# Designing a minibinder against Cas8a1/Cst1

The binder covers a mostly helical surface of the CRISPR-associated protein Cas8a1/Cst1 (subtype I-B/TNEAP) from Thermoanaerobacter sp. YS13, where arginines and asparagines border a hydrophobic patch. All structures and outcomes here are computed, and none has been tested experimentally.

Target sequence: MDEKWLWKMYFFGQELKKKFLSSKAENKITSLAYRLISALRIGDVNTFMNLIIRTYMSYNMEVPALFVSCINDRDNFCALGYSFVNGLLGTKKDEGVENSEEVVDNE

Starting binder, 92 residues: DESKEDEKEMIKIIKELFKQIKEAKKKAKEKPLSKKLKNIYNDMISLYDSITGGNDDDVEKIYKNMSPEDRIKLGKLIVARQEFKKEYKKEQ

A model of the two together, with the target as the first chain:
Amino acid sequence: MDEKWLWKMYFFGQELKKKFLSSKAENKITSLAYRLISALRIGDVNTFMNLIIRTYMSYNMEVPALFVSCINDRDNFCALGYSFVNGLLGTKKDEGVENSEEVVDNE
Amino acid sequence: DESKEDEKEMIKIIKELFKQIKEAKKKAKEKPLSKKLKNIYNDMISLYDSITGGNDDDVEKIYKNMSPEDRIKLGKLIVARQEFKKEYKKEQ
Repeated sequence: MDEKWLWKMYFFGQELKKKFLSSKAENKITSLAYRLISALRIGDVNTFMNLIIRTYMSYNMEVPALFVSCINDRDNFCALGYSFVNGLLGTKKDEGVENSEEVVDNE
Repeated sequence: DESKEDEKEMIKIIKELFKQIKEAKKKAKEKPLSKKLKNIYNDMISLYDSITGGNDDDVEKIYKNMSPEDRIKLGKLIVARQEFKKEYKKEQ
């Protein structure tokens, strides 16, 4: 999988997080992330995509086309899906330096 | 039930999607589309016809009877419609 695609998906997750925050729906982020992860764990592409469609369409946002492009390649879809969820949760992917400066994390 | 509310929301989304696609069909009959826009349009209509079987009067029935393959096509249709709208607006 091209690393730029993983980064794009992380970015889309971050953009959705920003939309939740600006809409005062921050409490929905974690529940959505859990539902997405649950679908990814069992490879349920259809449940994952229904969640994405509902969420993006309810906010009048464009559904990320990269999910559709990889929908028939389960390993790539799951990798993109996890990267999206990491972006949605605000999990820093490779920002250990910044995390070390702001928060002392012994893990 | 939360899943029942989720289903109602999806049906509403699909109803609006199908309405917008029918509007695009009318626009395509009124004047020629560019080569690029025509390709996007044809892909969108092919997906729409495959999902609806040529009749979209009962969206609830269509949604409830979707096979796993149909649900994948629905995602493709949403993206195809997004591409059509963007390209159409760009070319106005």

Initially, the binder's helix 1 meets target R35, I53, R54 and M57, while helix 4 runs past target N46, I71, V68, V63 and E62. Each variant is built on, and compared with, the best design so far, called the incumbent.

## 1. D6N

Against the incumbent, D6N is predicted to leave a poorer binder. In helix 1, the aspartate forms salt bridges with target R35 and R54, whereas asparagine keeps only packing and a hydrogen bond with R54. Binder E2 picks up R35, apparently without making up for the lost charge.

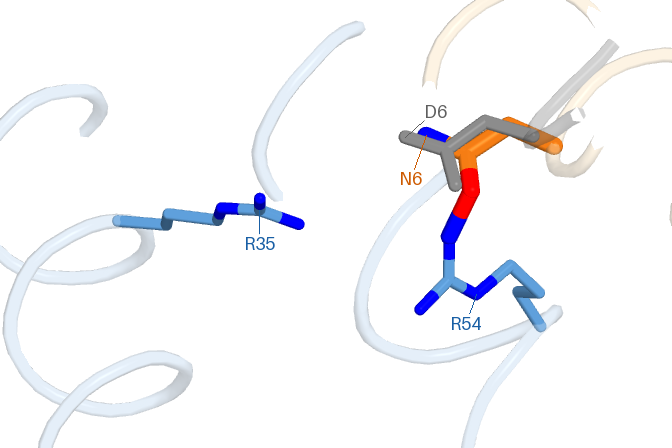
D6N beside target R35 and R54, with the old side chain gray, the new one orange and target residues blue. Only one of the repeated predictions is pictured each time, with dashes for its possible hydrogen bonds; the discussion ignores those that don't recur across predictions.

## 2. Q82F and K86R

The forecast for Q82F with K86R is a large setback. In helix 4, Q82 hydrogen-bonds to the backbone of target V63, and K86 pairs with target E62. Phenylalanine cannot make that hydrogen bond, a possible cause, but the variant cannot be placed reliably and neither edit is isolated.

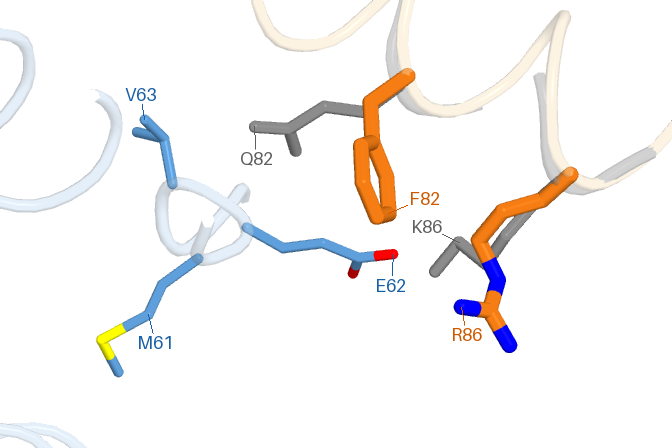
Q82F and K86R laid onto the earlier pose, near target M61, E62 and V63.

## 3. E2D

Were the binder to take on E2D, the expected result would be a loss of binding. Neither acid at this N-terminal loop position holds a steady contact with the target, so the contacts do not explain the loss.

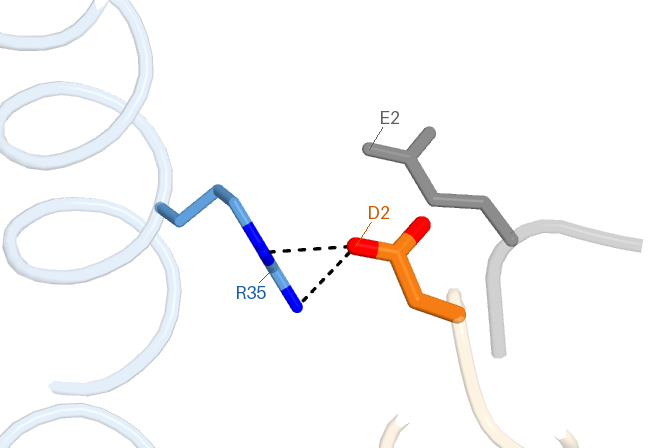
E2D near target R35.

## 4. P68N

With P68N, predicted binding stays about where it was. The helix 4 proline only grazes target N46, while asparagine hydrogen-bonds to it, and binder M10 gains contact with target N50. The new bond may merely replace one with water. The incumbent stays.

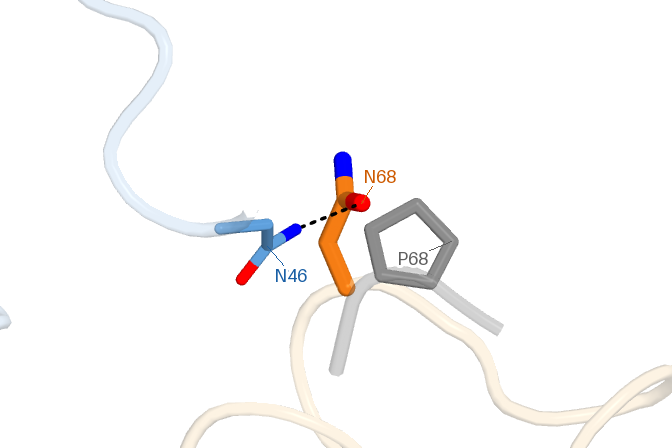
P68N beside target N46.

## 5. R71L

Per the model, R71L probably impairs recognition of the target. Both side chains rest against target N46 from helix 4, so the contacts leave the loss unexplained. Leucine may simply suit this polar neighborhood less well.

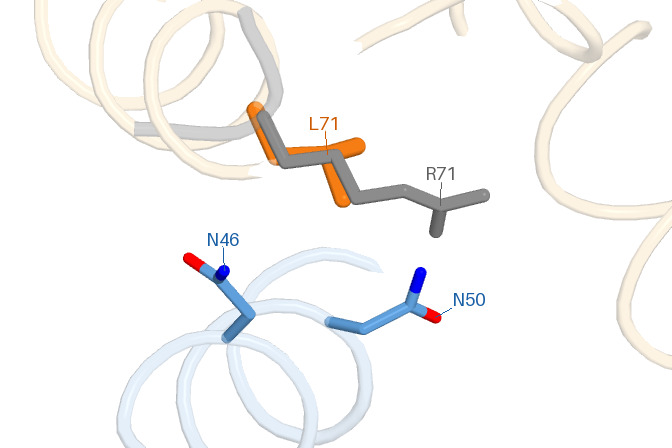
R71L near target N46 and N50.

## 6. P68A

The computed effect of P68A on binding is about neutral. Alanine, like proline, only brushes target N46, suggesting that this side chain contributes little. Proline is retained.

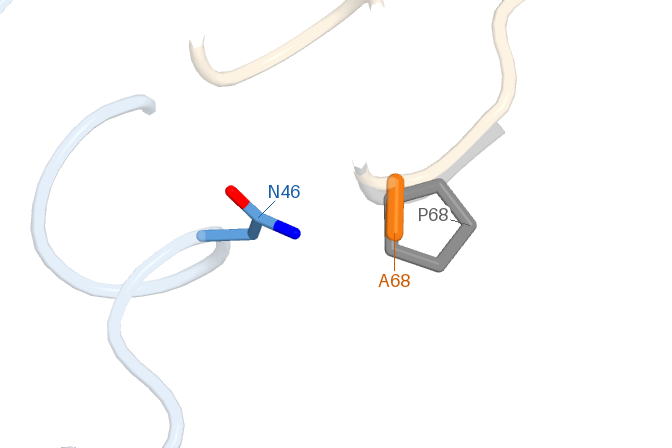
P68A beside target N46.

## 7. D6E

Against the incumbent, D6E is predicted to make a far better binder. Glutamate keeps the salt bridges to target R35 and R54, while binder E2 gains a salt bridge to R54 and binder E9 now packs against it. The extra methylene plausibly lets the acids settle more comfortably around the arginines. This variant becomes the incumbent.

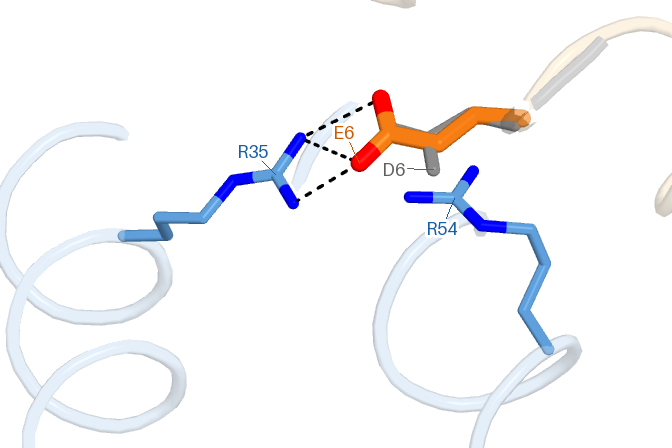
D6E with target R35 and R54.

## 8. E2D on the E6 design

For E2D in this background, the forecast is a large setback. Binder E2 now pairs with target R54, and the shorter aspartate apparently cannot reach it. The binder also loses E9's packing against target R54, Y63's hydrogen bond to target N50 and R71's packing against target N46, suggesting a wider shift.

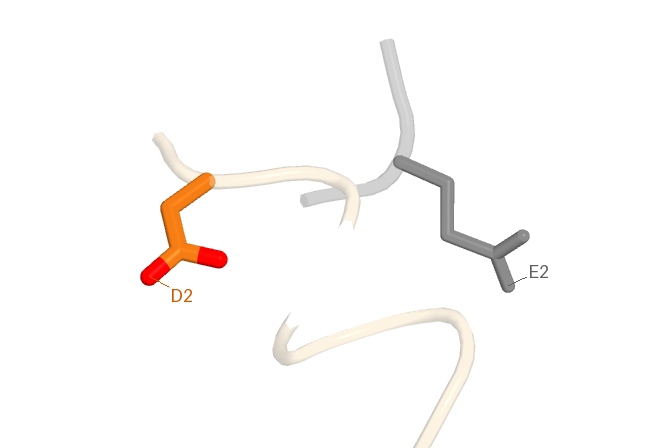
E2D with the old binder laid onto the new pose, and no target residue close enough to draw.

## 9. D1N and K86R

Were the binder to adopt D1N and K86R, the expected result would be improved binding. At the N-terminus, D1 skims target R35, and N1 also skims target D44 and T47. R86 keeps the salt bridge to target E62 without lysine's packing, and binder K76 loses its packing against target V68. Removing an acid near D44 may help, but neither edit can be credited alone. Both carry forward.

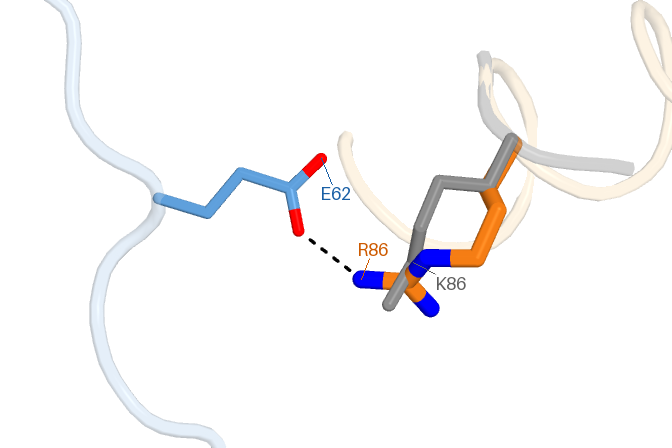
K86R beside target E62.

## 10. E6Q and Q82Y

With E6Q and Q82Y, predicted binding gets much worse, and the binder's placement becomes uncertain. The first edit removes the charge paired with target R35 and R54. The second puts a bulky ring where glutamine hydrogen-bonds to the backbone of target V63. Either could be responsible.

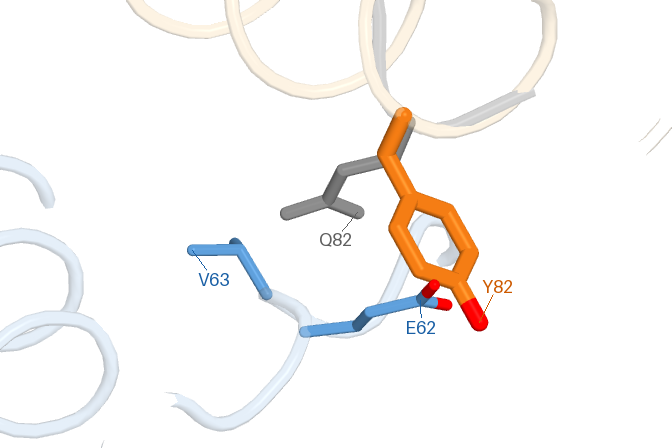
Q82Y laid onto the earlier pose, beside target E62 and V63.

## 11. M10K

Per the model, M10K probably impairs recognition severely. The helix 1 methionine nestles against target N50, I53 and R54, and the lysine variant has no dependable binding position. A positive charge is presumably unwelcome between a hydrophobic side chain and an arginine.

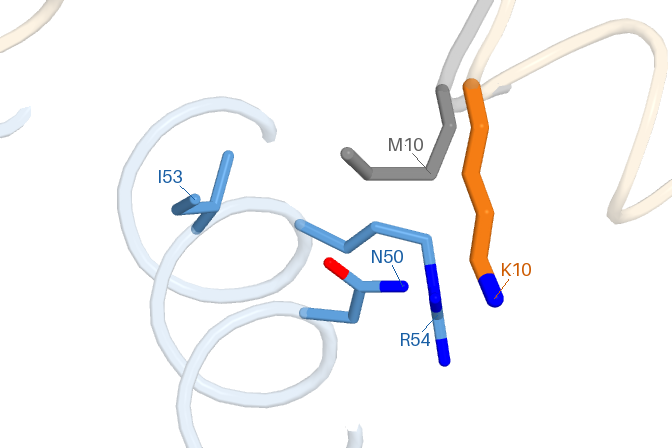
M10K laid onto the earlier pose, among target N50, I53 and R54.

## 12. I13L and P68L

The computed effect of I13L with P68L is a large reduction in binding. In helix 1, I13 lies against target I53, R54 and M57, and leucine loses I53. Binder P68's backbone hydrogen-bonds to target N46 in the incumbent, whereas L68 only packs there. Binder K76 regains target V68. Altered branching at 13 or added bulk at 68 could explain the drop.

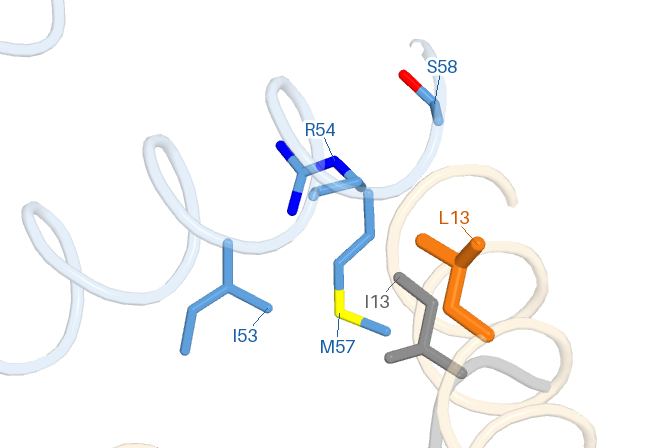
I13L near target I53, R54, M57 and S58.

## 13. G75Y

Against the incumbent, G75Y is predicted to give a better binder. The helix 4 glycine hardly reaches target I53 and V68. Tyrosine packs against target N46, M49, N50, I53 and I71, and hydrogen-bonds to N50 and the N46 backbone. Its ring seems to fill a vacant space whose polar rim suits the hydroxyl. Binder E2 gains a hydrogen bond to target N50, though binder I78 loses target V63. The edit is kept.

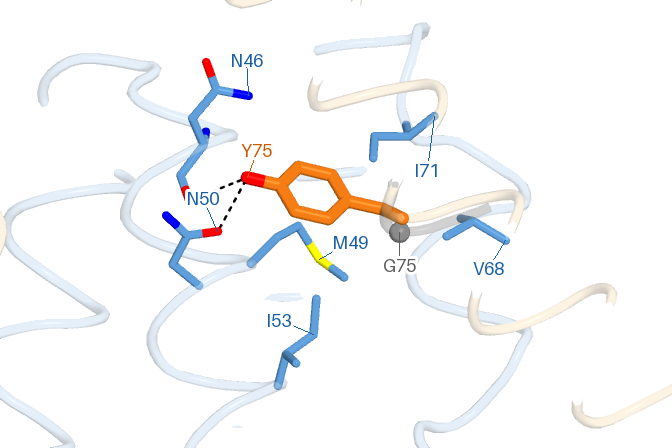
G75Y among target N46, M49, N50, I53, V68 and I71.

## 14. K76E

The forecast for K76E is a roughly neutral change. Both helix 4 side chains sit at the fringe of target V68, I71 and N72. None of these is charged, which may explain why charge reversal matters little. Lysine stays.

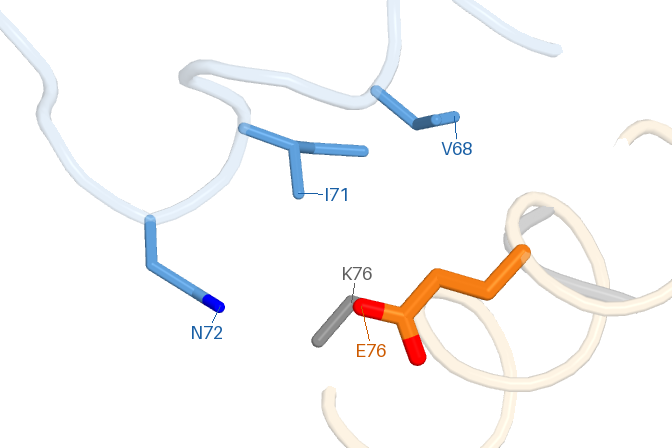
K76E near target V68, I71 and N72.

## 15. I72V

Were the binder to take on I72V, little change in binding would be expected. Valine preserves this helix 4 position's hydrophobic contact with target I71, so the extra carbon looks dispensable. The incumbent stands.

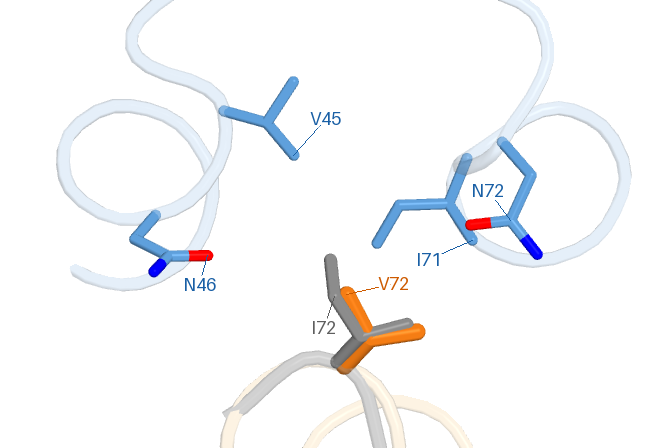
I72V near target V45, N46, I71 and N72.

## 16. E6Q and I13V

With E6Q and I13V, predicted binding gets worse. Q6 still lies against target R54 but forms no salt bridges, and V13 keeps M57 while losing target I53 and R54. Binder E2 loses its salt bridge too, and binder Y75 gives up packing on target N50 while gaining a hydrogen bond to target N46. Lost charge and a smaller side chain may both contribute.

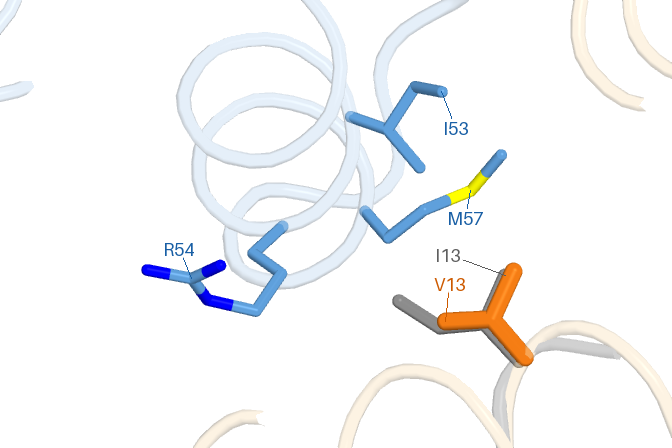
I13V beside target I53, R54 and M57.

## What this target wants

The best design is variant 13, carrying D1N, D6E, G75Y and K86R. Its modelled interface is confident, and it is predicted to bind far better than the start.

Final sequence: NESKEEEKEMIKIIKELFKQIKEAKKKAKEKPLSKKLKNIYNDMISLYDSITGGNDDDVEKIYKNMSPEDRIKLYKLIVARQEFKREYKKEQ

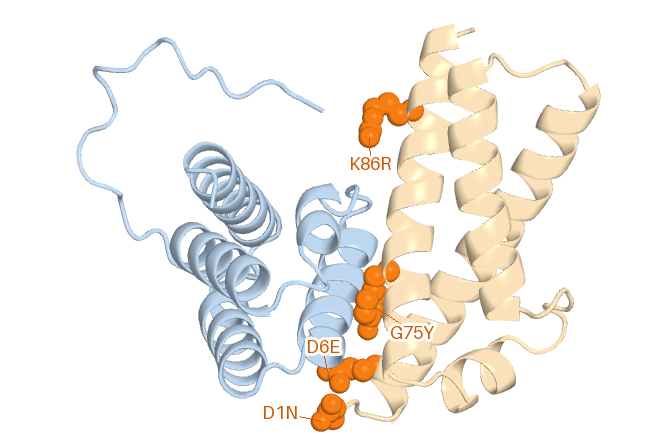
The final complex, with the target pale blue, the binder pale orange and side chains that differ from the start as orange spheres.

The predictions favor binder glutamates at 2, 6 and 9 around target R54, with E6 also reaching R35. Both length and charge appear to matter. They also favor uncharged packing from binder M10 and I13 around target I53, and tyrosine at 75 between the target's hydrophobic residues and asparagines.

Further along helix 4, the favored design has hydrophobic I78 and V79 against target I53, A65 and V68, Q82 bonded to the target V63 backbone, and a basic residue at 86 facing target E62. Binder positions 72 and 76 tolerate the edits tried, and 68 accepts alanine or asparagine.

The predictions disfavor aspartate at binder position 2, an amide at 6, lysine at 10 and leucine at 71. Aromatics at 82, leucine or valine at 13 and leucine at 68 also warrant caution, though each appears only alongside another edit.